Researcher: The starting design is an antibody Fv against a STAS domain-containing protein from Actinomycetota.

The target is: MVDFHDEPPFLRCSGDEDRTTQSRRRRALSRALRARGELVVDLSELAWADASLMLDLMMVARRLRQVGHGMVLRGAQPQIARLIELVGLHRLPGVRVEPAPA

The starting Fv is: VH: QVQLQQSGPRLVRPSQTLSLTCAISGDSISANFVYWSWIRQSPSRGLEWLGRTLIVLGVFNDYAVSVKSRITVNPDTSRNQFTLQLNSVTPEDTALYYCARGLQDDGIPTYAFDYWGQGTLVTVSS VL: QSALTQPASVSGSPGQSITISCTGTSSDVEYLPLVSWYQQHPDKAPKVLLYEVNERPSGVSSRFSGSKSGNTASLTISGLQAEDQADYHCSSVIDIDTIVFGGGTKLTVL

Predicted structure:
Amino acid sequence: MVDFHDEPPFLRCSGDEDRTTQSRRRRALSRALRARGELVVDLSELAWADASLMLDLMMVARRLRQVGHGMVLRGAQPQIARLIELVGLHRLPGVRVEPAPA
Amino acid sequence: QVQLQQSGPRLVRPSQTLSLTCAISGDSISANFVYWSWIRQSPSRGLEWLGRTLIVLGVFNDYAVSVKSRITVNPDTSRNQFTLQLNSVTPEDTALYYCARGLQDDGIPTYAFDYWGQGTLVTVSS
Amino acid sequence: QSALTQPASVSGSPGQSITISCTGTSSDVEYLPLVSWYQQHPDKAPKVLLYEVNERPSGVSSRFSGSKSGNTASLTISGLQAEDQADYHCSSVIDIDTIVFGGGTKLTVL
């Protein structure tokens, strides 16, 4: 499940997110595209994802950078951190990675 | 230099399937984070994006709502090409069809198209 | 009902600057930072001029520039030349994964 909250901009990803769930997250991502500040993407409850979620986050990150805002990837579990590294999401300008809170 | 070469029949009968092929040279269909699209143009509707395909740890396709029930875009890595299939065509599908490569900036996909095929005018008529 | 509205035609004389507008509905305008512009000469495929409002691909003349304000993106062509006579299309995005085009603008030089 992917949920967006405004003020401050916050995107929570949980469960399993892949191509089959892409249409369900479209509304939350459309709202994130319009964020008016730094977007925190909370990945702490995301158990599994494919590259479709990473592509969506890359497009959001690019939009935010154009208006002077960054993206923070927070709390990725080891399997999600590996996916982030494989696709290179963490190397995008304006994207930074935070470990999960203790 | 990237080139997109289109092929396929130019006349299709109503209710049949329109099939077009876009052969890629100077790049790979599986290039990381590069989208490949089909776009058509008609006097009544102008430019109309139909759908796209991407190969990155799997195949990912997006289709325009107006054609989603009838369209398939298939990449073919062995031939370095991708195809359009549009089922159950009507005269409203008569258009100039283009394939196009998605522009990439700093390794990030954009929603722009930097290389286009030569275009194929497809007439749907009995 | 087009998601993006362009004027049907504009005209200008050689050496002038002209501006072509691309106006969205409220939902489409919120994606204006993703606007692209294309030039299309008769019997040719479109050629990208700008993407993401004002980013210029390699090989595109600096005479082409882009901007946005409110619900409207604009393409400006400075130092208008005869070869600029063409159709111009804007495009943007709906719902992160759906690309839409404006209706196109015919530019007449002279």
């Amino acid at each position: 499940m992917v949920d967006f909250h405004d003020e401050p901009p916050f995107l929570r990803c949980s469960g399993d997110e892949d191509r089959t769930t892409q249409s369900r997250r479209r509304r939350a991502l459309s709202r994130a595209l319009r964020a008016r500040g730094e977007l925190v993407v909370d990945l702490s409850e995301l158990a599994w994802a494919d590259a479709s979620l990473m592509l969506d986050l890359m497009m959001v990150a690019r939009r935010l950078r154009q208006v002077g805002h960054g993206m923070v990837l927070r709390g990725a579990q080891p399997q999600i951190a590996r996916l982030i590294e494989l696709v290179g999401l963490h190397r995008l300008p304006g994207v930074r990675v935070e470990p999960a809170p203790a | 230099q990237v080139q997109l070469q289109q092929s396929g029949p130019r006349l299709v009968r109503p209710s049949q399937t329109l099939s077009l092929t876009c052969a890629i040279s100077g790049d790979s269909i599986s290039a990381n984070f590069v989208y490949w699209s089909w776009i058509r143009q008609s006097p009544s509707r102008g430019l109309e994006w139909l759908g796209r395909t991407l190969i990155v740890l799997g195949v990912f396709n997006d289709y325009a709502v107006s054609v989603k029930s009838r369209i398939t875009v298939n990449p073919d890595t062995s031939r370095n090409q991708f195809t359009l299939q549009l089922n159950s065509v009507t005269p409203e599908d008569t258009a100039l069809y283009y394939c196009a490569r998605g522009l990439q900036d700093d390794g990030i996909p954009t929603y722009a198209f930097d290389y286009w095929g030569q275009g194929t005018l497809v007439t749907v008529s009995s | 009902q087009s998601a993006l509205t362009q004027p049907a035609s504009v005209s200008g004389s050689p050496g002038q600057s002209i501006t072509i507008s691309c106006t969205g509905t409220s939902s489409d305008v919120e994606y204006l930072p993703l606007v692209s512009w294309y030039q299309q000469h008769p019997d040719k495929a479109p050629k990208v001029l700008l993407y993401e409002v004002n980013e210029r691909p390699s090989g595109v003349s600096s005479r082409f520039s882009g901007s946005k304000s409110g619900n409207t993106a604009s393409l400006t062509i400075s130092g208008l030349q005869a070869e600029d006579q063409a159709d111009y299309h804007c495009s943007s995005v709906i719902d992160i994964d759906t690309i839409v085009f404006g209706g196109g603008t015919k530019l007449t030089v002279l």

How does it sit?

Modeller: It has no reliable placement on the target. Structures and binding changes alike are computed predictions here, not experimental observations. HC and LC mark the binder's heavy and light chain residues, numbered sequentially along each chain; residues without a prefix are the target's. Each design is compared with the template, the best one so far.

Researcher: What does HC V56I do in CDR-H2?

Modeller: The valine has no assignable contacts in that uncertain pose. The swap is expected to help, and this design becomes the template. The isoleucine rests against V87, so its extra carbon probably improves the reach to a hydrophobic patch.

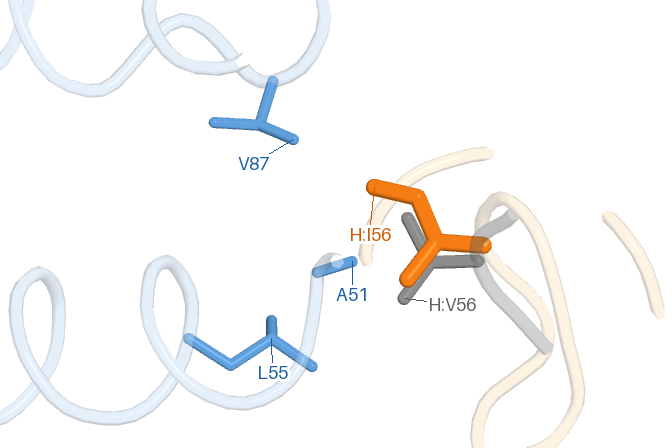
HC V56I near target A51, L55 and V87, with the old side chain gray, the new one orange and target residues blue. Only one of the repeated predictions is pictured each time, with dashes for its possible hydrogen bonds; the discussion ignores those that don't recur across predictions.

Researcher: And HC I56L, changing the branching of that residue against V87?

Modeller: Predicted binding is about the same, so the template keeps isoleucine. Leucine lies against A51 and L55 instead, apparently trading one nonpolar contact for something comparable.

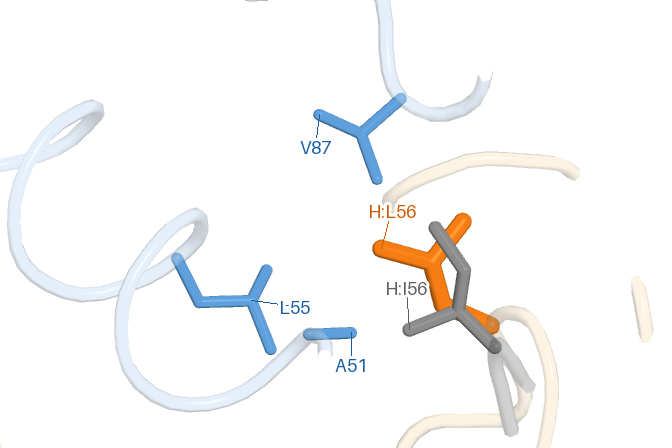
HC I56L beside target A51, L55 and V87.

Researcher: What about HC P109Q in CDR-H3?

Modeller: The proline sits against M59. This design scores level with the template, which stays. Glutamine only grazes R62, and HC F33 loses L55 and M58 while HC I56 picks up A51. The contacts don't readily explain why those losses cost so little.

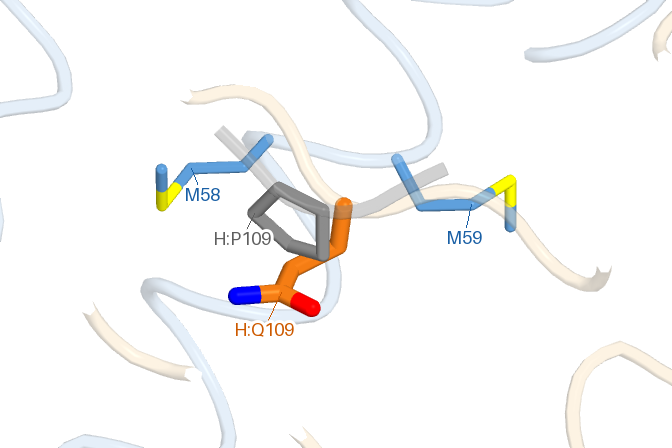
HC P109Q with target M58 and M59.

Researcher: How does HC N32G/LC D95G fare?

Modeller: HC N32, in CDR-H1, has no lasting target contact, and LC D95, in CDR-L3, just brushes S30. The pair underperforms in silico and is dropped. The Fv no longer has a dependable pose. Glycine may loosen these loops, though neither swap can be singled out.

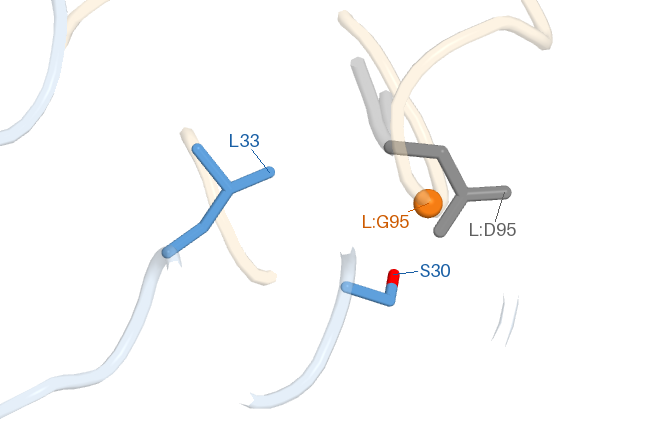
LC D95G near target S30 and L33.

Researcher: What happens with HC F33L/LC E52M?

Modeller: HC F33, in CDR-H1, lies against L55, M58 and V87. LC E52, in CDR-L2, forms a salt bridge with R62 and a hydrogen bond to Q66. Predicted binding is weaker, and the template stands. The new placement is too uncertain to read. Methionine cannot pair with arginine's charge, a plausible cost, but the ring is removed at the same time.

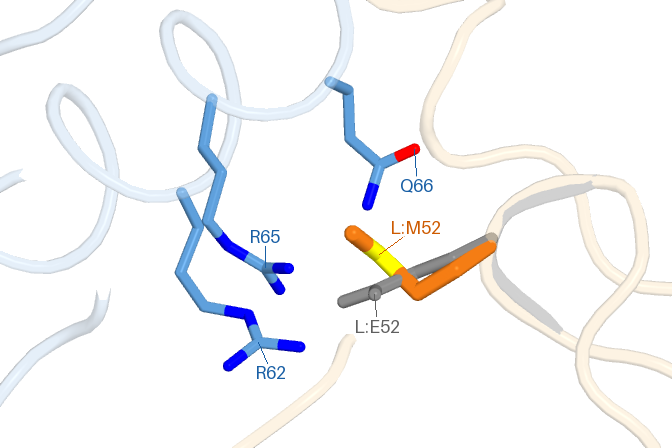
LC E52M, laid onto the earlier design's pose, with target R62, R65 and Q66.

Researcher: And HC I56F/LC Y31F?

Modeller: HC I56 touches V87, while LC Y31, in CDR-L1, has no steady partner. This design scores below the template and is set aside. No clear pose emerges. A ring may be too bulky at HC 56, or the tyrosine hydroxyl may matter indirectly.

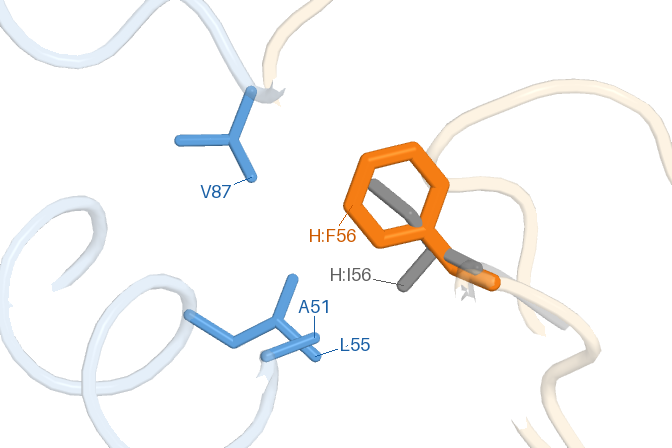
HC I56F beside target A51, L55 and V87.

Researcher: What does HC I108F do in CDR-H3?

Modeller: The isoleucine contacts R62 and L92. Predicted binding is far stronger, making this the template. Phenylalanine keeps those partners and reaches M58, A61, R65 and P93. Elsewhere HC I56 gains L55, HC D106 gains P93 and HC P109 gains M58. The broad ring likely fills the space between the target's helix and loop better, settling its neighbors too.

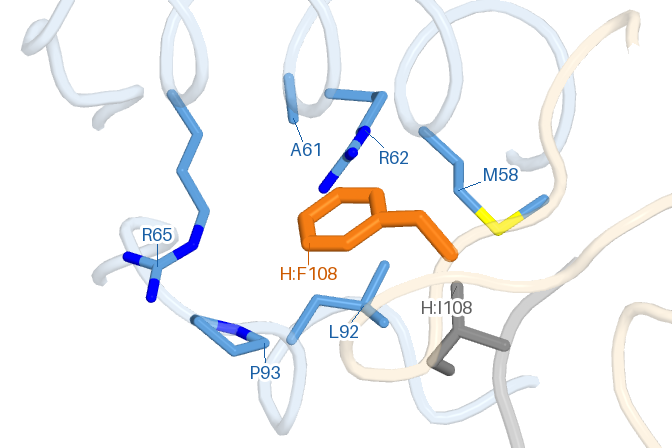
HC I108F among target M58, A61, R62, R65, L92 and P93.

Researcher: What about HC F108I/LC E30D?

Modeller: That replaces the ring just described and shortens a CDR-L1 glutamate salt-bridged to R34. It is computed to be strongly unfavorable, so neither swap is kept. Isoleucine falls back to R62 and L92, the aspartate touches R34 without a bridge, and HC D106 loses its bridge to R65. Given the previous design, losing the ring probably explains much of the drop.

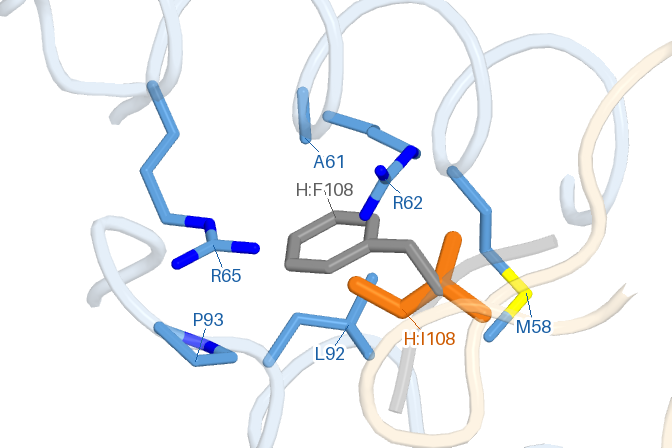
HC F108I among target M58, A61, R62, R65, L92 and P93.

Researcher: How does HC I56M/LC E52Y compare?

Modeller: In this template HC I56 contacts L55 and V87, and LC E52 bridges to R62 and touches Q66. The combination is expected to hurt badly and is discarded. It has no trustworthy pose. A more flexible chain on the hydrophobic patch and a missing charge beside R62 could both contribute.

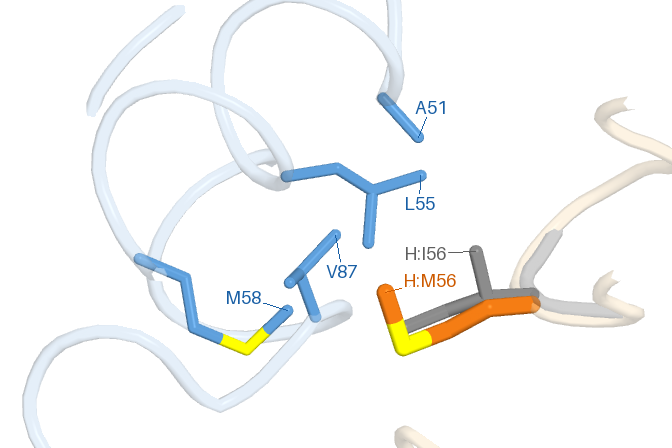
HC I56M, laid onto the earlier design's pose, with target A51, L55, M58 and V87.

Researcher: And HC I56G/D105E?

Modeller: HC I56 has those same partners, and HC D105, in CDR-H3, lies against R62 in a salt bridge. The design scores far below the template, which stays. Glycine makes no steady contact, while glutamate still bridges to R62. The pose shifts, and despite some new contacts, HC N61 and HC D62 lose their bonds to R19, and HC D106 its bridge to R65. Removing the hydrophobic side chain is a likely cause, though the longer acid could also displace the loop.

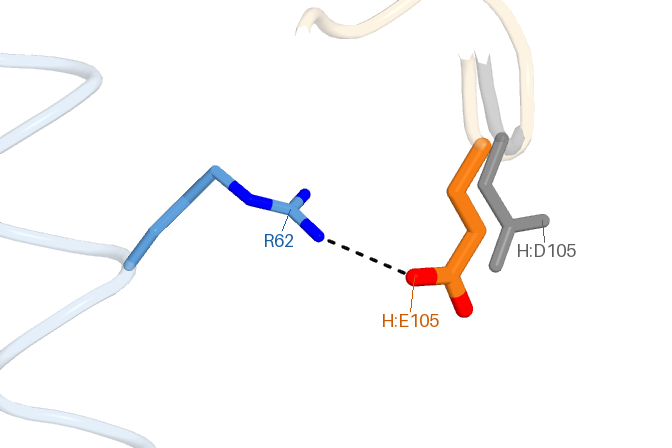
HC D105E with target R62, the old binder laid onto the new pose.

Researcher: What about LC E30Q/E52W, at the glutamates bridging to R34 and R62?

Modeller: Predicted binding is much weaker, and both glutamates stay. Glutamine hydrogen-bonds to R34 and tryptophan leans on R62 and Q66, but both salt bridges vanish, as does the one from HC D105 to R62. Neutral contacts seem a poor substitute for charge pairing on this arginine-rich surface.

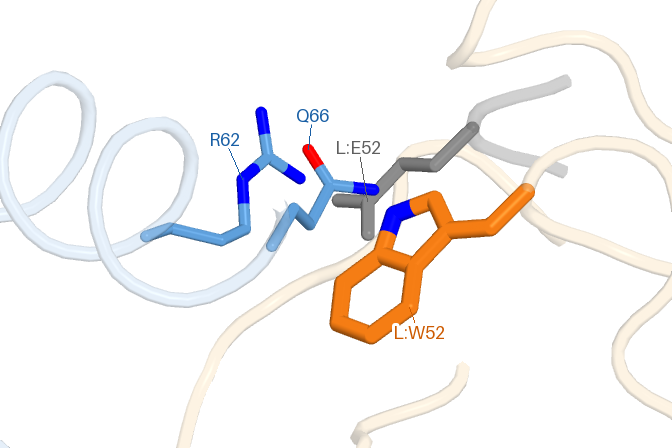
LC E52W beside target R62 and Q66.

Researcher: And LC E30D/E52D, at those same bridges?

Modeller: There is essentially no predicted change, so the template remains. The aspartates bridge to R34 and R62, and LC D52 also hydrogen-bonds to Q66. Charge appears to matter more than length here, which also points to the ring as the main loss in HC F108I/LC E30D.

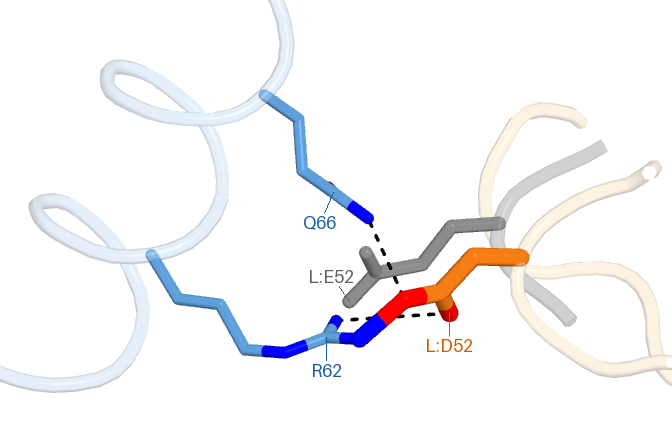
LC E52D beside target R62 and Q66.

Researcher: What does HC F33L/LC Y31E do?

Modeller: HC F33 now contacts L55, M58, V87 and L92, while LC Y31 hydrogen-bonds to S30 and touches the target's L33. The design outperforms the template in silico and replaces it. Leucine keeps only M58, and the glutamate forms a salt bridge with R63. Polar contacts also rearrange: HC V59 gains a backbone hydrogen bond to R19, HC D62 moves from R19 to Q22, and HC D106 loses its bridge to R65. The new charge pair may outweigh the reduced packing, but neither swap is seen alone.

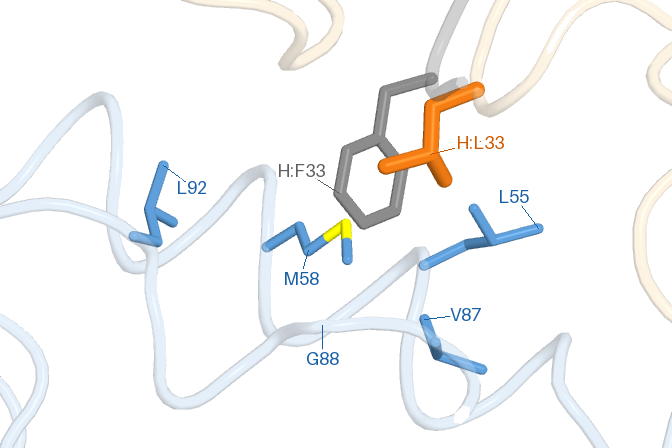
HC F33L with target L55, M58, V87, G88 and L92.

Researcher: How about HC L54I/F60Y in CDR-H2?

Modeller: HC L54 touches L55, and HC F60 spreads over R19, D50, A51, S52 and L55. The pair is computed to be favorable, and both swaps enter the template. Those contacts persist, and the tyrosine adds a hydrogen bond to the backbone of A51. HC Y35 also reaches L55, and HC D106 regains its bridge to R65. Either the new bond or a better fit around L55 could be responsible.

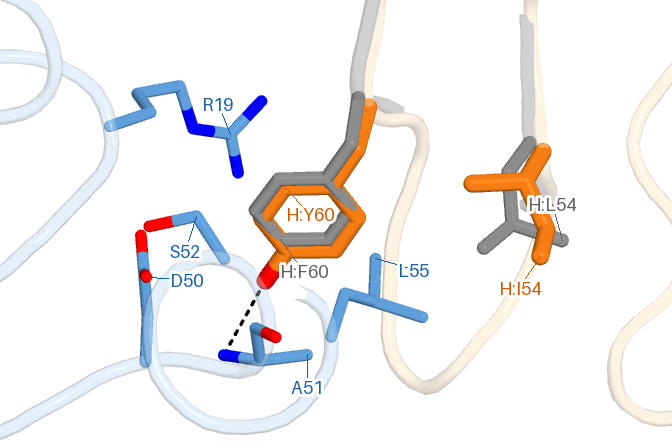
HC L54I/F60Y with target R19, D50, A51, S52 and L55.

Researcher: And HC Y60F, removing the hydroxyl from the ring bonded to A51?

Modeller: It scores about even, and the template keeps tyrosine. Phenylalanine loses the hydrogen bond and the L55 contact but still covers R19, D50, A51 and S52. That suggests the hydroxyl adds little, and that HC L54I supplies most of the preceding gain.

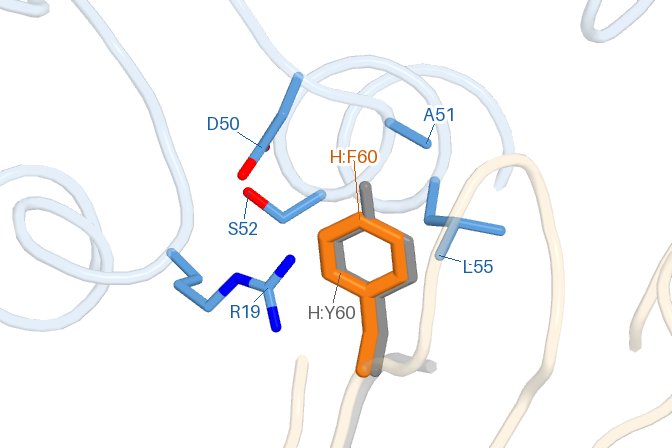
HC Y60F with target R19, D50, A51, S52 and L55.

Researcher: Which design comes out on top?

Modeller: The one carrying HC F33L/L54I/V56I/F60Y/I108F and LC Y31E. Its predicted binding is far stronger than the start's, and its interface is modelled with confidence.

Its sequence is: VH: QVQLQQSGPRLVRPSQTLSLTCAISGDSISANLVYWSWIRQSPSRGLEWLGRTIIILGVYNDYAVSVKSRITVNPDTSRNQFTLQLNSVTPEDTALYYCARGLQDDGFPTYAFDYWGQGTLVTVSS VL: QSALTQPASVSGSPGQSITISCTGTSSDVEELPLVSWYQQHPDKAPKVLLYEVNERPSGVSSRFSGSKSGNTASLTISGLQAEDQADYHCSSVIDIDTIVFGGGTKLTVL

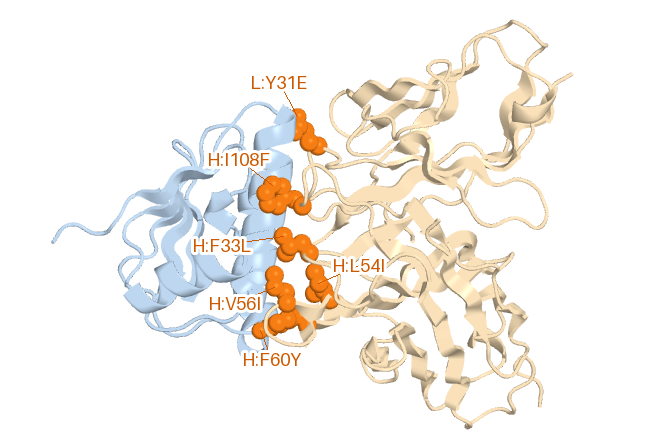
The whole final complex, with the target pale blue, the binder pale orange and side chains that differ from the start as orange spheres.

Researcher: So what does this target want from a binder?

Modeller: The predictions favor hydrophobic heavy chain contacts flanked by acids. The clearest preference is phenylalanine over isoleucine at HC 108, although in the final pose the ring lies against R91 and L92. Branched aliphatic side chains at HC 54 and HC 56 suit the patch formed by A51, L55 and V87, with isoleucine or leucine serving at HC 56. Either phenylalanine or tyrosine works at HC 60, and leucine at HC 33 is accepted against M58 when accompanied by LC E31.

Around these, acids meet the target's arginines: HC D105 and LC E52 at R62, LC E31 at R63, HC D106 at R65, LC D97 at R26, and LC E30 at R36 in the final pose. Aspartate appears to serve as well as glutamate at LC 30 and LC 52. The predictions disfavor valine at HC 56. On the less certain evidence of paired swaps, they also disfavor glycine, methionine or phenylalanine there, glycines at HC 32 and LC 95, and neutral replacements for the acids at LC 30 and LC 52.